The target is a DUF7832 domain-containing protein from Prosthecobacter.

Target sequence: MNQPKVYDKAKWHFETVDQHGLPEEHASHHIVFFFRWCIENDFVSEWLRTEWPEDYAAVRDGQLSALDYFEKLDLCLIDDMLTDEGNAFASAYFEYETGRYIDDLLATLKGDLPSEYHIPFNEDTYGRLRQVMDSRYAAWKTGNVASVSKKRKWWQFWK

Starting minibinder: RRRRRRLDDIDDELWQAKLELFIALYYAMQAQGMSKAEIFDYLYRHGPQFSDSILYEAWRMLR

Folding the sequences together gives this model.
């Protein structure tokens, strides 16, 4: 029997976000940037589409934001929320151990902000990150798995 | 409002416990004069299996 794969949870970040004096929902934003991209690429699983079809229709129609949709899904990004293709990409790109998603997020959007939790959550910031995610996905589809991987010792390059 | 899984609850408790262990070890090694990067390198190579989600969050929390 397969164990579910949990990619991320907002609650893992609550203490850090609280330390910064930020509203709790800021713990979700980096996750929702990726999940929104998955929604837009048709990577939402058949299970979610059939179990809560009104919510799925609403998020596709723009009546429900990706953040509000994520909140209805218990603030977790788990493998049963994504298609097989979505999971293959998320495992390569989003997964903390192997993927470079956080590096791309920081390089694209952090600038001089104190942390990624301070990144504004709006159409402009999503649009900028989406271009990077589109590029990574395109490279990955051509077989360039290395393009989405990060170095193992990321902390040696962080200050 | 997603239905919770019992395995998810167990994983949360283990994840939190491992984060707390990392932080405790970090402070002990910092008291011996090791830098943040030196401590992270050491615990990654020689410590209990700390997932990258724990290492990432610990880095964000620690000075």
């Amino acid at each position: 029997m397969n164990q579910p794969k949990v990619y991320d949870k907002a609650k893992w970040h609550f203490e850090t976000v609280d330390q910064h004096g930020l509203p709790e929902e800021h713990a979700s934003h980096h996750i929702v940037f990726f999940f929104r991209w998955c929604i837009e690429n048709d990577f939402v699983s058949e299970w979610l589409r059939t179990e809560w079809p009104e919510d799925y229709a609403a998020v596709r129609d723009g009546q429900l934001s990706a953040l509000d949709y994520f909140e209805k899904l218990d603030l977790c990004l788990i493998d049963d929320m994504l298609t097989d293709e979505g999971n293959a990409f998320a495992s390569a790109y989003f997964e903390y151990e192997t993927g470079r998603y956080i590096d791309d997020l920081l390089a694209t959007l952090k600038g001089d902000l104190p942390s990624e939790y301070h990144i504004p959550f709006n159409e402009d910031t999503y649009g900028r990150l989406r271009q990077v995610m589109d590029s990574r996905y395109a490279a990955w589809k051509t077989g360039n798995v290395a393009s989405v991987s990060k170095k193992r010792k990321w902390w040696q390059f962080w200050k | 409002r997603r239905r919770r899984r019992r395995l998810d609850d167990i994983d949360d408790e283990l994840w939190q416990a491992k984060l707390e262990l990392f932080i405790a070890l970090y402070y002990a090694m910092q008291a011996q004069g090791m830098s943040k990067a030196e401590i992270f390198d050491y615990l990654y190579r020689h410590g209990p299996q700390f997932s990258d989600s724990i290492l990432y969050e610990a880095w964000r929390m620690l000075r």

All structures and changes in binding described here are computed predictions, and none has been confirmed by measurement.

## Mutant 1: R3K, W15M

Grafting R3K and W15M onto the starting binder, our first parent, is predicted to loosen its grip greatly. Binder R3 only grazes target D74, whereas W15, in helix 1, rests against target W12. The mutant cannot be placed reliably. Lysine keeps the charge, so losing the broad aromatic ring is the likelier cause.

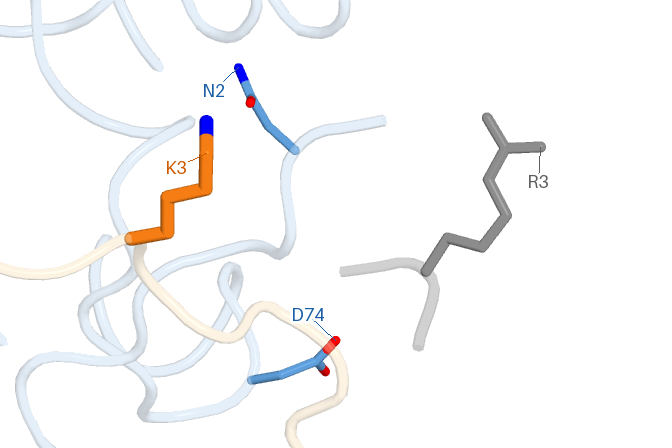
R3K near target N2 and D74, laid onto the parent's pose, with the old side chain gray, the new one orange and target residues blue. Here and below, any dashes link polar atoms that lie close in one sampled model; the discussion ignores those that don't recur across predictions.

## Mutant 2: R2K, Y56F, M61E

In the calculation, R2K, Y56F and M61E appear to compromise binding. Binder R2 lies against target D74. In helix 3, Y56 nestles among target Y96, I102, W154 and W158, and M61 meets target E15. No dependable pose emerges, but a glutamate at 61 could be repelled by E15.

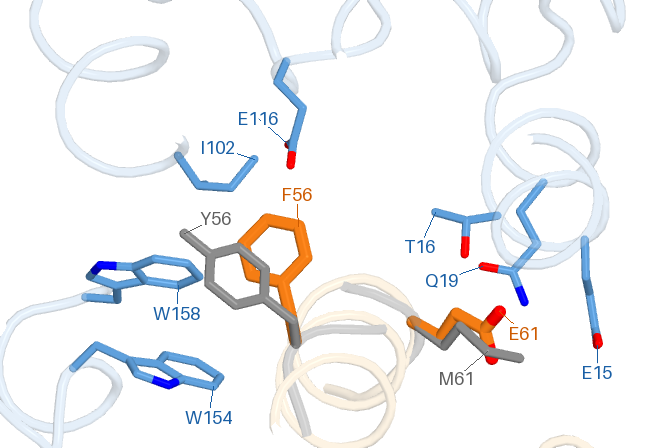
Y56F and M61E on the parent's pose, with target E15, I102, W154 and W158.

## Mutant 3: R1T, R5K, A37D, R60K

The variant with R1T, R5K, A37D and R60K is modelled as a poorer binder. Its placement is uncertain. The parent's R1 and A37 hardly reach the target, but R5 and R60 form salt bridges with target D80 and E116. Lysine may not reproduce arginine's reach and hydrogen-bonding geometry.

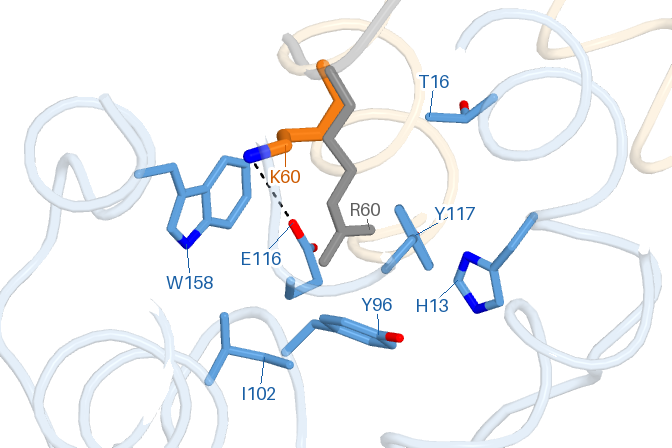
R60K with target Y96, E116 and Y117.

## Mutant 4: S53G, Y56S, R60E

Predicted binding after S53G, Y56S and R60E is reduced. No trustworthy pose is found. Binder S53 normally sits against target W12 and Y96, and glycine there could destabilize helix 3. Serine removes the ring at 56, while R60E reverses the charge facing target E116.

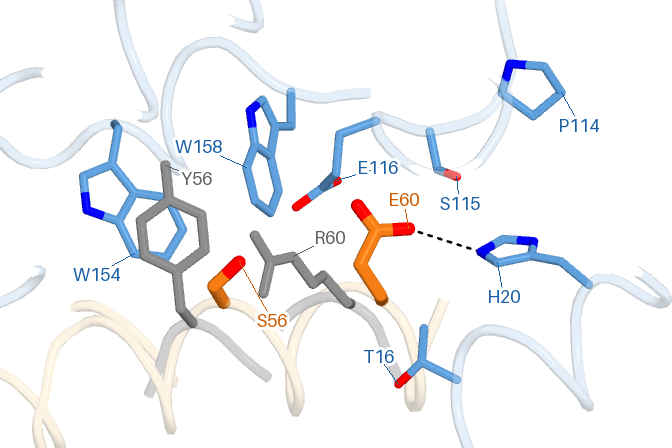
Y56S and R60E with target E116, W154 and W158.

## Mutant 5: R3F, R4L, F40I, E57Q

Introducing R3F, R4L, F40I and E57Q is expected to weaken the parent's hold. Both arginines merely brush target D74. Binder F40, in helix 2, leans on target W155, and E57 hydrogen-bonds to target H13, T16 and Y117. The new pose is unresolved, but glutamine swaps an accepting oxygen for a donor group, which may upset that network.

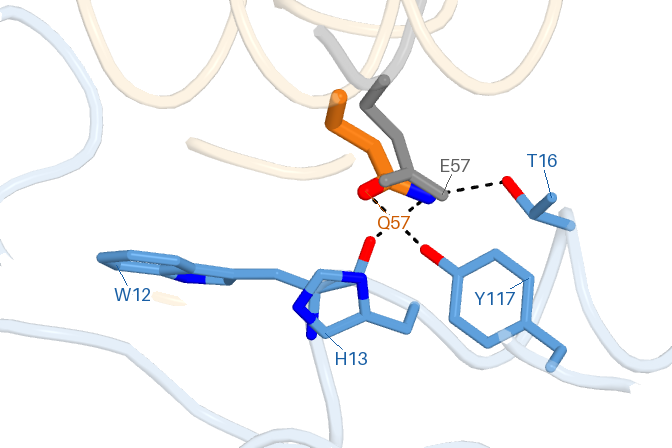
E57Q with target W12, H13, T16 and Y117.

## Mutant 6: A37Q, D52A, L55I

By prediction, A37Q, D52A and L55I boost binding. Binder Q37 reaches target Q156. A52 gives up the aspartate's hydrogen bond to target W154 but stays against Y96 and E97, while I55 keeps target W154 and loses W155. Binder Y44 also gains a hydrogen bond to E97.

Removing a negative charge beside E97 plausibly helps, though the three effects cannot be separated. This mutant becomes the parent.

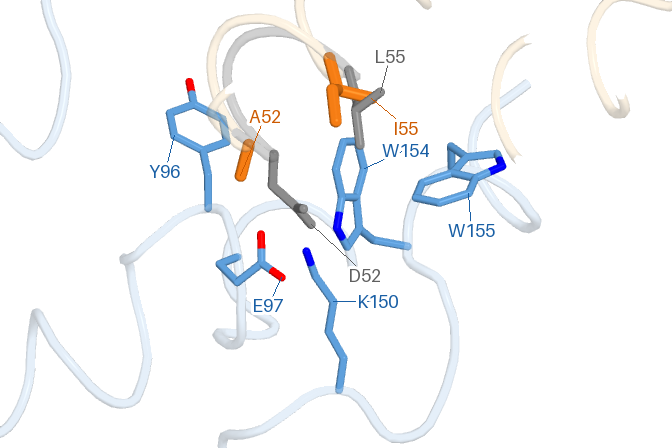
D52A and L55I with target Y96, E97, W154 and W155.

## Mutant 7: D12N, A52K

The D12N, A52K variant behaves as a much weaker binder in the model. It has no reliable pose. Binder D12 forms salt bridges with target K9 and K11, which neutral asparagine cannot replace. Lysine at 52 might seem to complement target E97, but could be too long for the space beside Y96.

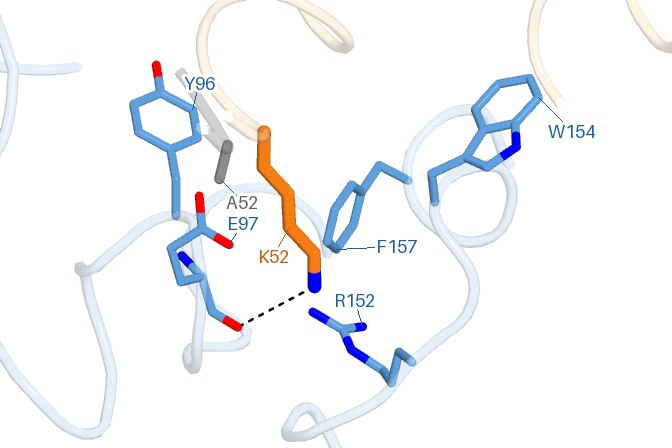
A52K with target Y96, E97 and W154.

## Mutant 8: D12Y, D41W, Y44F, E57Q

Computed binding after D12Y, D41W, Y44F and E57Q falls sharply. The arrangement is uncertain, but every substitution alters a polar contact. Binder D12 pairs with the two target lysines, D41 hydrogen-bonds to target W155, Y44 to E97, and E57 to three partners. The added aromatic surface apparently cannot compensate.

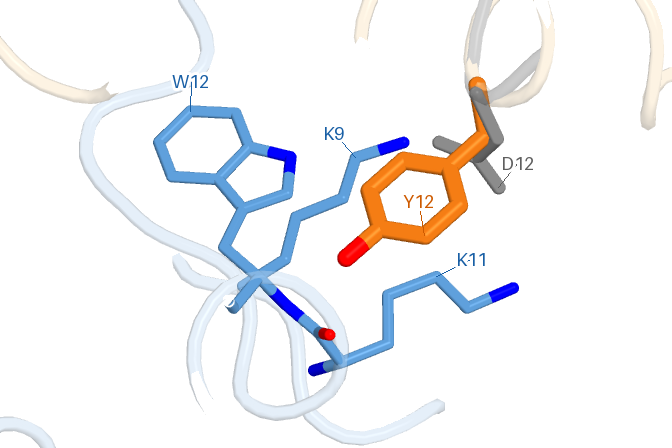
D12Y on the parent's pose, with target K9, K11 and W12.

## Mutant 9: R1T, W15F, E57V, R60Y

Adding R1T, W15F, E57V and R60Y is predicted to slacken the grip severely. Binder R1 and W15 rest on target W52 and W12, respectively. The mutant finds no convincing placement. Valine cannot make E57's side-chain hydrogen bonds, nor tyrosine R60's salt bridge, so helix 3 probably loses two anchors.

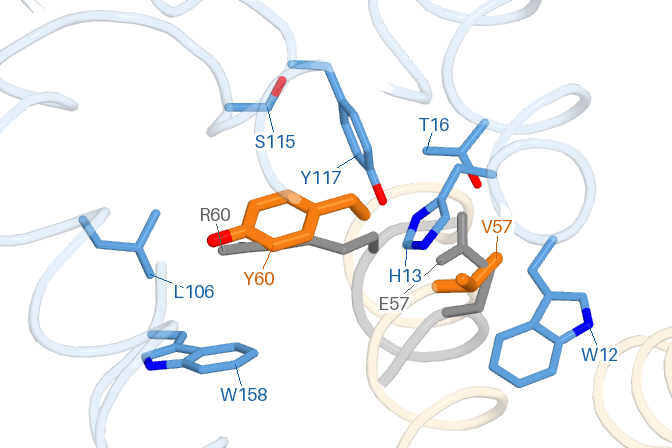
E57V and R60Y with target H13, T16, Y117 and W158.

## Mutant 10: R3M, F40E, I55K

According to the model, R3M, F40E and I55K impair binding. The binder shifts, and M3 trades arginine's contacts, including a salt bridge to target D80, for target W52 and L73. Binder E40 meets target W158 instead of W155, and K55 stays on W154.

Binder Y44 and R60 find new contacts, while the hydrogen bonds from D41 and Y44 disappear. Charged groups may be poor replacements for hydrophobic ones against these tryptophans.

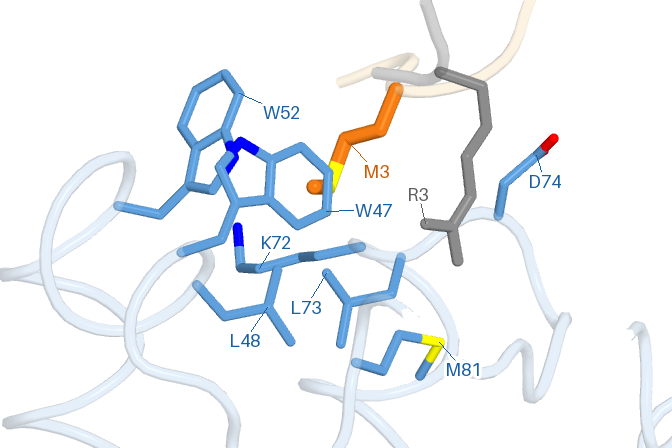
R3M with target W52, L73 and M81.

## Mutant 11: D8E, D12S, S53A

The variant carrying D8E, D12S and S53A is computed to be a far poorer binder. Its position is unsettled. Binder D8 only skims target K9, and alanine at 53 is a modest change beside target W12 and Y96. Suspicion falls on D12S, which removes the charge facing K9 and K11.

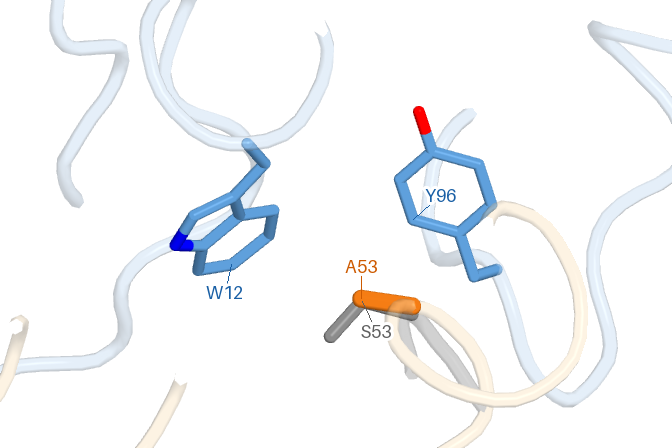
S53A on the parent's pose, with target W12 and Y96.

## Mutant 12: R1K, R3V, R5Y, A52R

Binding after R1K, R3V, R5Y and A52R is predicted to drop steeply. No clear pose results. In the binder's N-terminal loop, R1 touches target W52, R3 pairs with D80 and R5 has no steady partner. Valine forfeits that ion pair, and arginine at 52, like lysine earlier, may crowd target Y96 and E97.

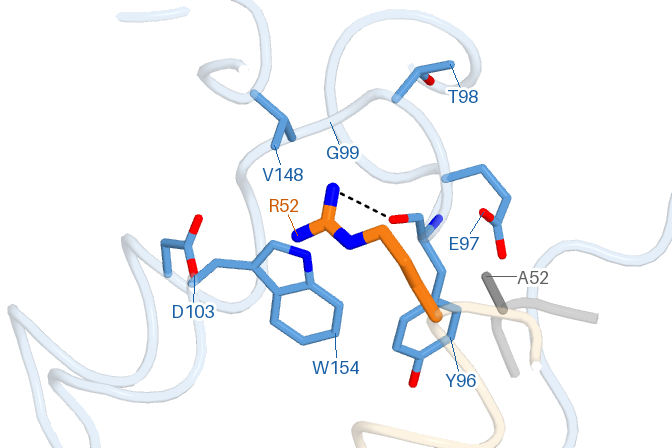
A52R with target Y96, E97 and W154.

## Mutant 13: R2W, R5Y, D12E, Y44W

Grafting on R2W, R5Y, D12E and Y44W greatly loosens the modelled grip. Binder W2 adds contacts with target K72 and L73, while Y5 stays unengaged. E12 keeps the salt bridge to target K9, loses that to K11 and hydrogen-bonds to W12. Binder W44 lies against target K151, W154 and W155 but lacks the bond to E97.

These exchanges do not readily explain so large a loss, and they show that adding bulky rings is no guarantee of improvement.

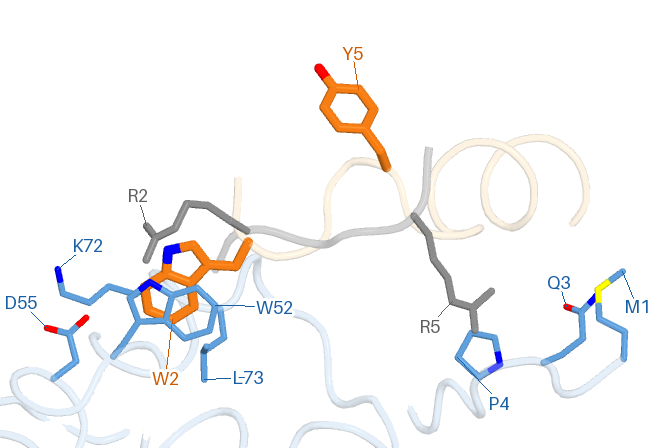
R2W and R5Y with target W52, K72 and L73.

## Mutant 14: L19F, Y56A

In the prediction, L19F and Y56A strengthen binding. Binder F19 just reaches target E15. A56 retains target Y96 and W154, but loses I102, W158 and the tyrosine's hydrogen bond to E116. Binder R60 gains a hydrogen bond to Y96, while D41 and Y44 lose theirs to the target.

Alanine favors helices and may let helix 3 settle better. Serine was also small, but came with S53G and R60E. Neither substitution here is tested alone, and both pass into the new parent.

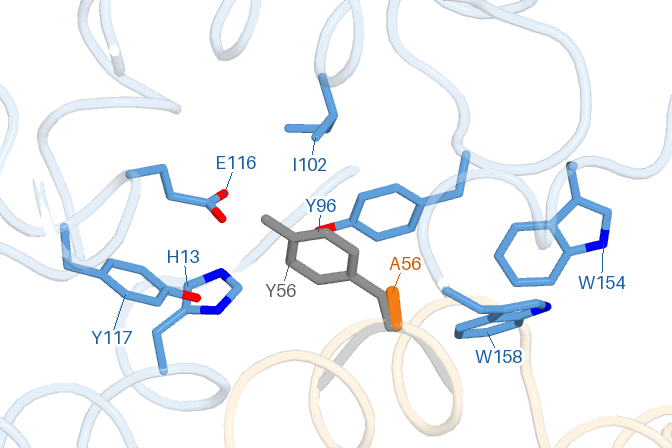
Y56A with target Y96, I102, E116, W154 and W158.

## Mutant 15: D12G, Q16Y, F19Q, R60K

The D12G, Q16Y, F19Q, R60K variant is expected to be a markedly weaker binder. It cannot be positioned with confidence. Binder Q16 and F19 only graze target E15, so the other changes look more costly. Glycine erases D12's salt bridges, and lysine may not span target Y96, E116 and Y117 as R60 does.

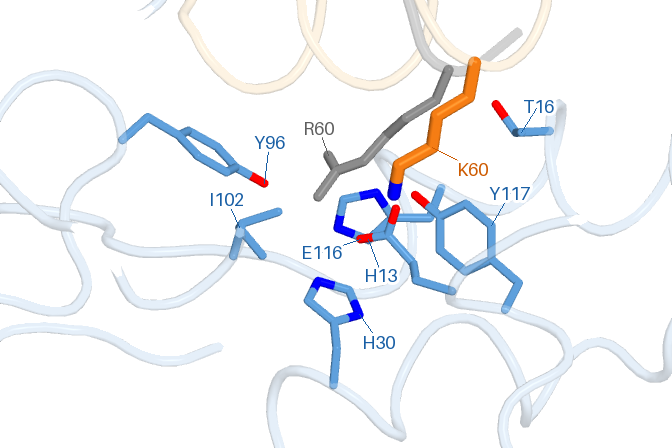
R60K on the parent's pose, with target Y96, E116 and Y117.

## Mutant 16: R4I, D41V, R60N

Modelled binding after R4I, D41V and R60N is greatly reduced. The pose is again doubtful. Binder R4 and D41 make only glancing contact with target I78 and W155. That points toward R60N, since asparagine is short and has no charge to offer target E116.

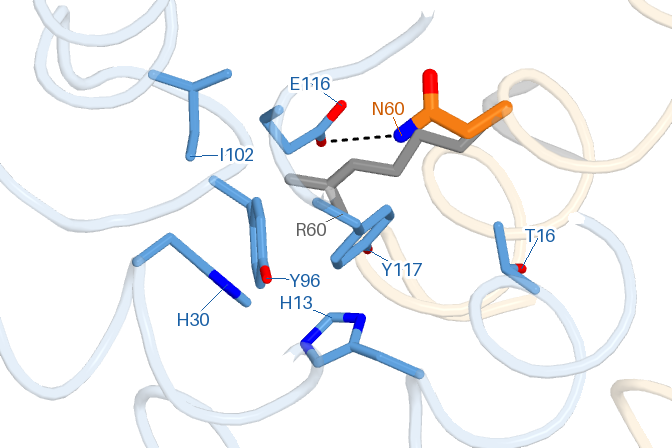
R60N with target Y96, E116 and Y117.

## Mutant 17: D11L, W15L, Y44I

Placing D11L, W15L and Y44I on the parent is predicted to weaken its hold drastically. No stable placement is identified. Binder D11 has no regular partner, but W15 and Y44 lie against target W12 and W155. Branched aliphatic side chains may cover these flat rings less well.

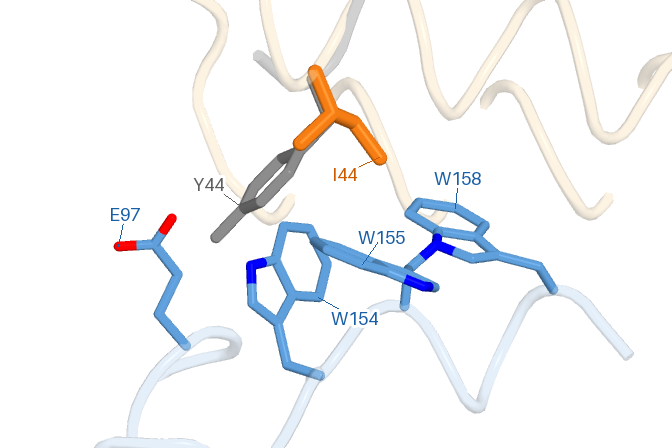
Y44I on the parent's pose, with target E97, W154 and W155.

## Mutant 18: R5A, I39A, M61S, R63Q

As computed, R5A, I39A, M61S and R63Q appear to enhance binding. Binder positions 5, 39 and 63 lack steady target contacts before and after. M61 rested on target E15 and T16, whereas S61 only brushes T16 and Q19.

The binder shifts, and its R60 leaves target Y117. Its D9 gains a backbone hydrogen bond to target K9 and contact with W12, and its I10 meets target Q3. The benefit may therefore be indirect. All four substitutions are carried forward.

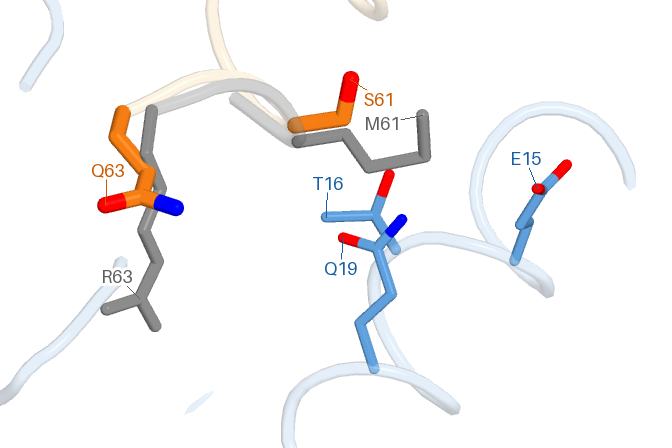
M61S and R63Q with target E15, T16 and Q19.

## Mutant 19: D41W, I55F, A56Q, E57L

The variant with D41W, I55F, A56Q and E57L is predicted to be a much poorer binder. Its pose is undetermined. Tryptophan removes the salt bridge binder D41 now makes with target K153, and leucine cannot sustain E57's hydrogen bonds. Larger residues at 55 and 56 may also crowd target W154.

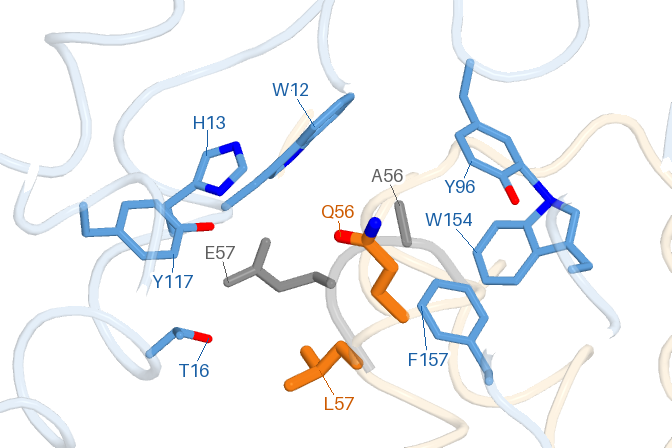
A56Q and E57L with target H13, T16, Y96, Y117 and W154.

## What the predictions favor

Mutant 18 is the best design overall, with a confidently modelled interface and far better predicted binding than the start. It carries R5A, L19F, A37Q, I39A, D52A, L55I, Y56A, M61S and R63Q.

Final sequence: RRRRARLDDIDDELWQAKFELFIALYYAMQAQGMSKQEAFDYLYRHGPQFSASIIAEAWRSLQ

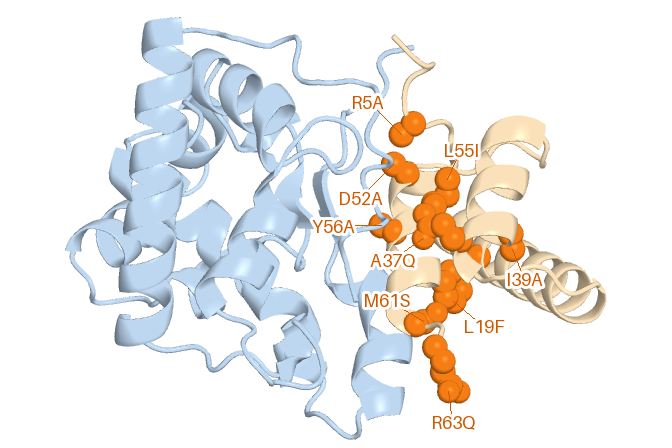
The final complex, with the target pale blue, the binder pale orange and side chains that differ from the start as orange spheres.

Every mutant combines substitutions, so preferences at single positions are inferences. The predictions favor three charged anchors on the binder: aspartate at 12 for target K9 and K11, glutamate at 57 for H13, T16 and Y117, and arginine at 60 for E116 and Y96. Every mutant that replaces one fares worse, even when the charge is preserved.

They also favor aromatic side chains against the target's tryptophans, with binder W15 on W12, and F40 and Y44 on W155. Binder W59, never varied, contacts target W155, Q156 and W158, and D41 adds a salt bridge to K153.

Where helix 3 meets target Y96 and W154, compact residues are preferred: alanine at 52 and 56, serine at 53 and isoleucine at 55. Avoid long or charged side chains at 52, charges at 40 and 55, and trading a polar anchor for hydrophobic bulk.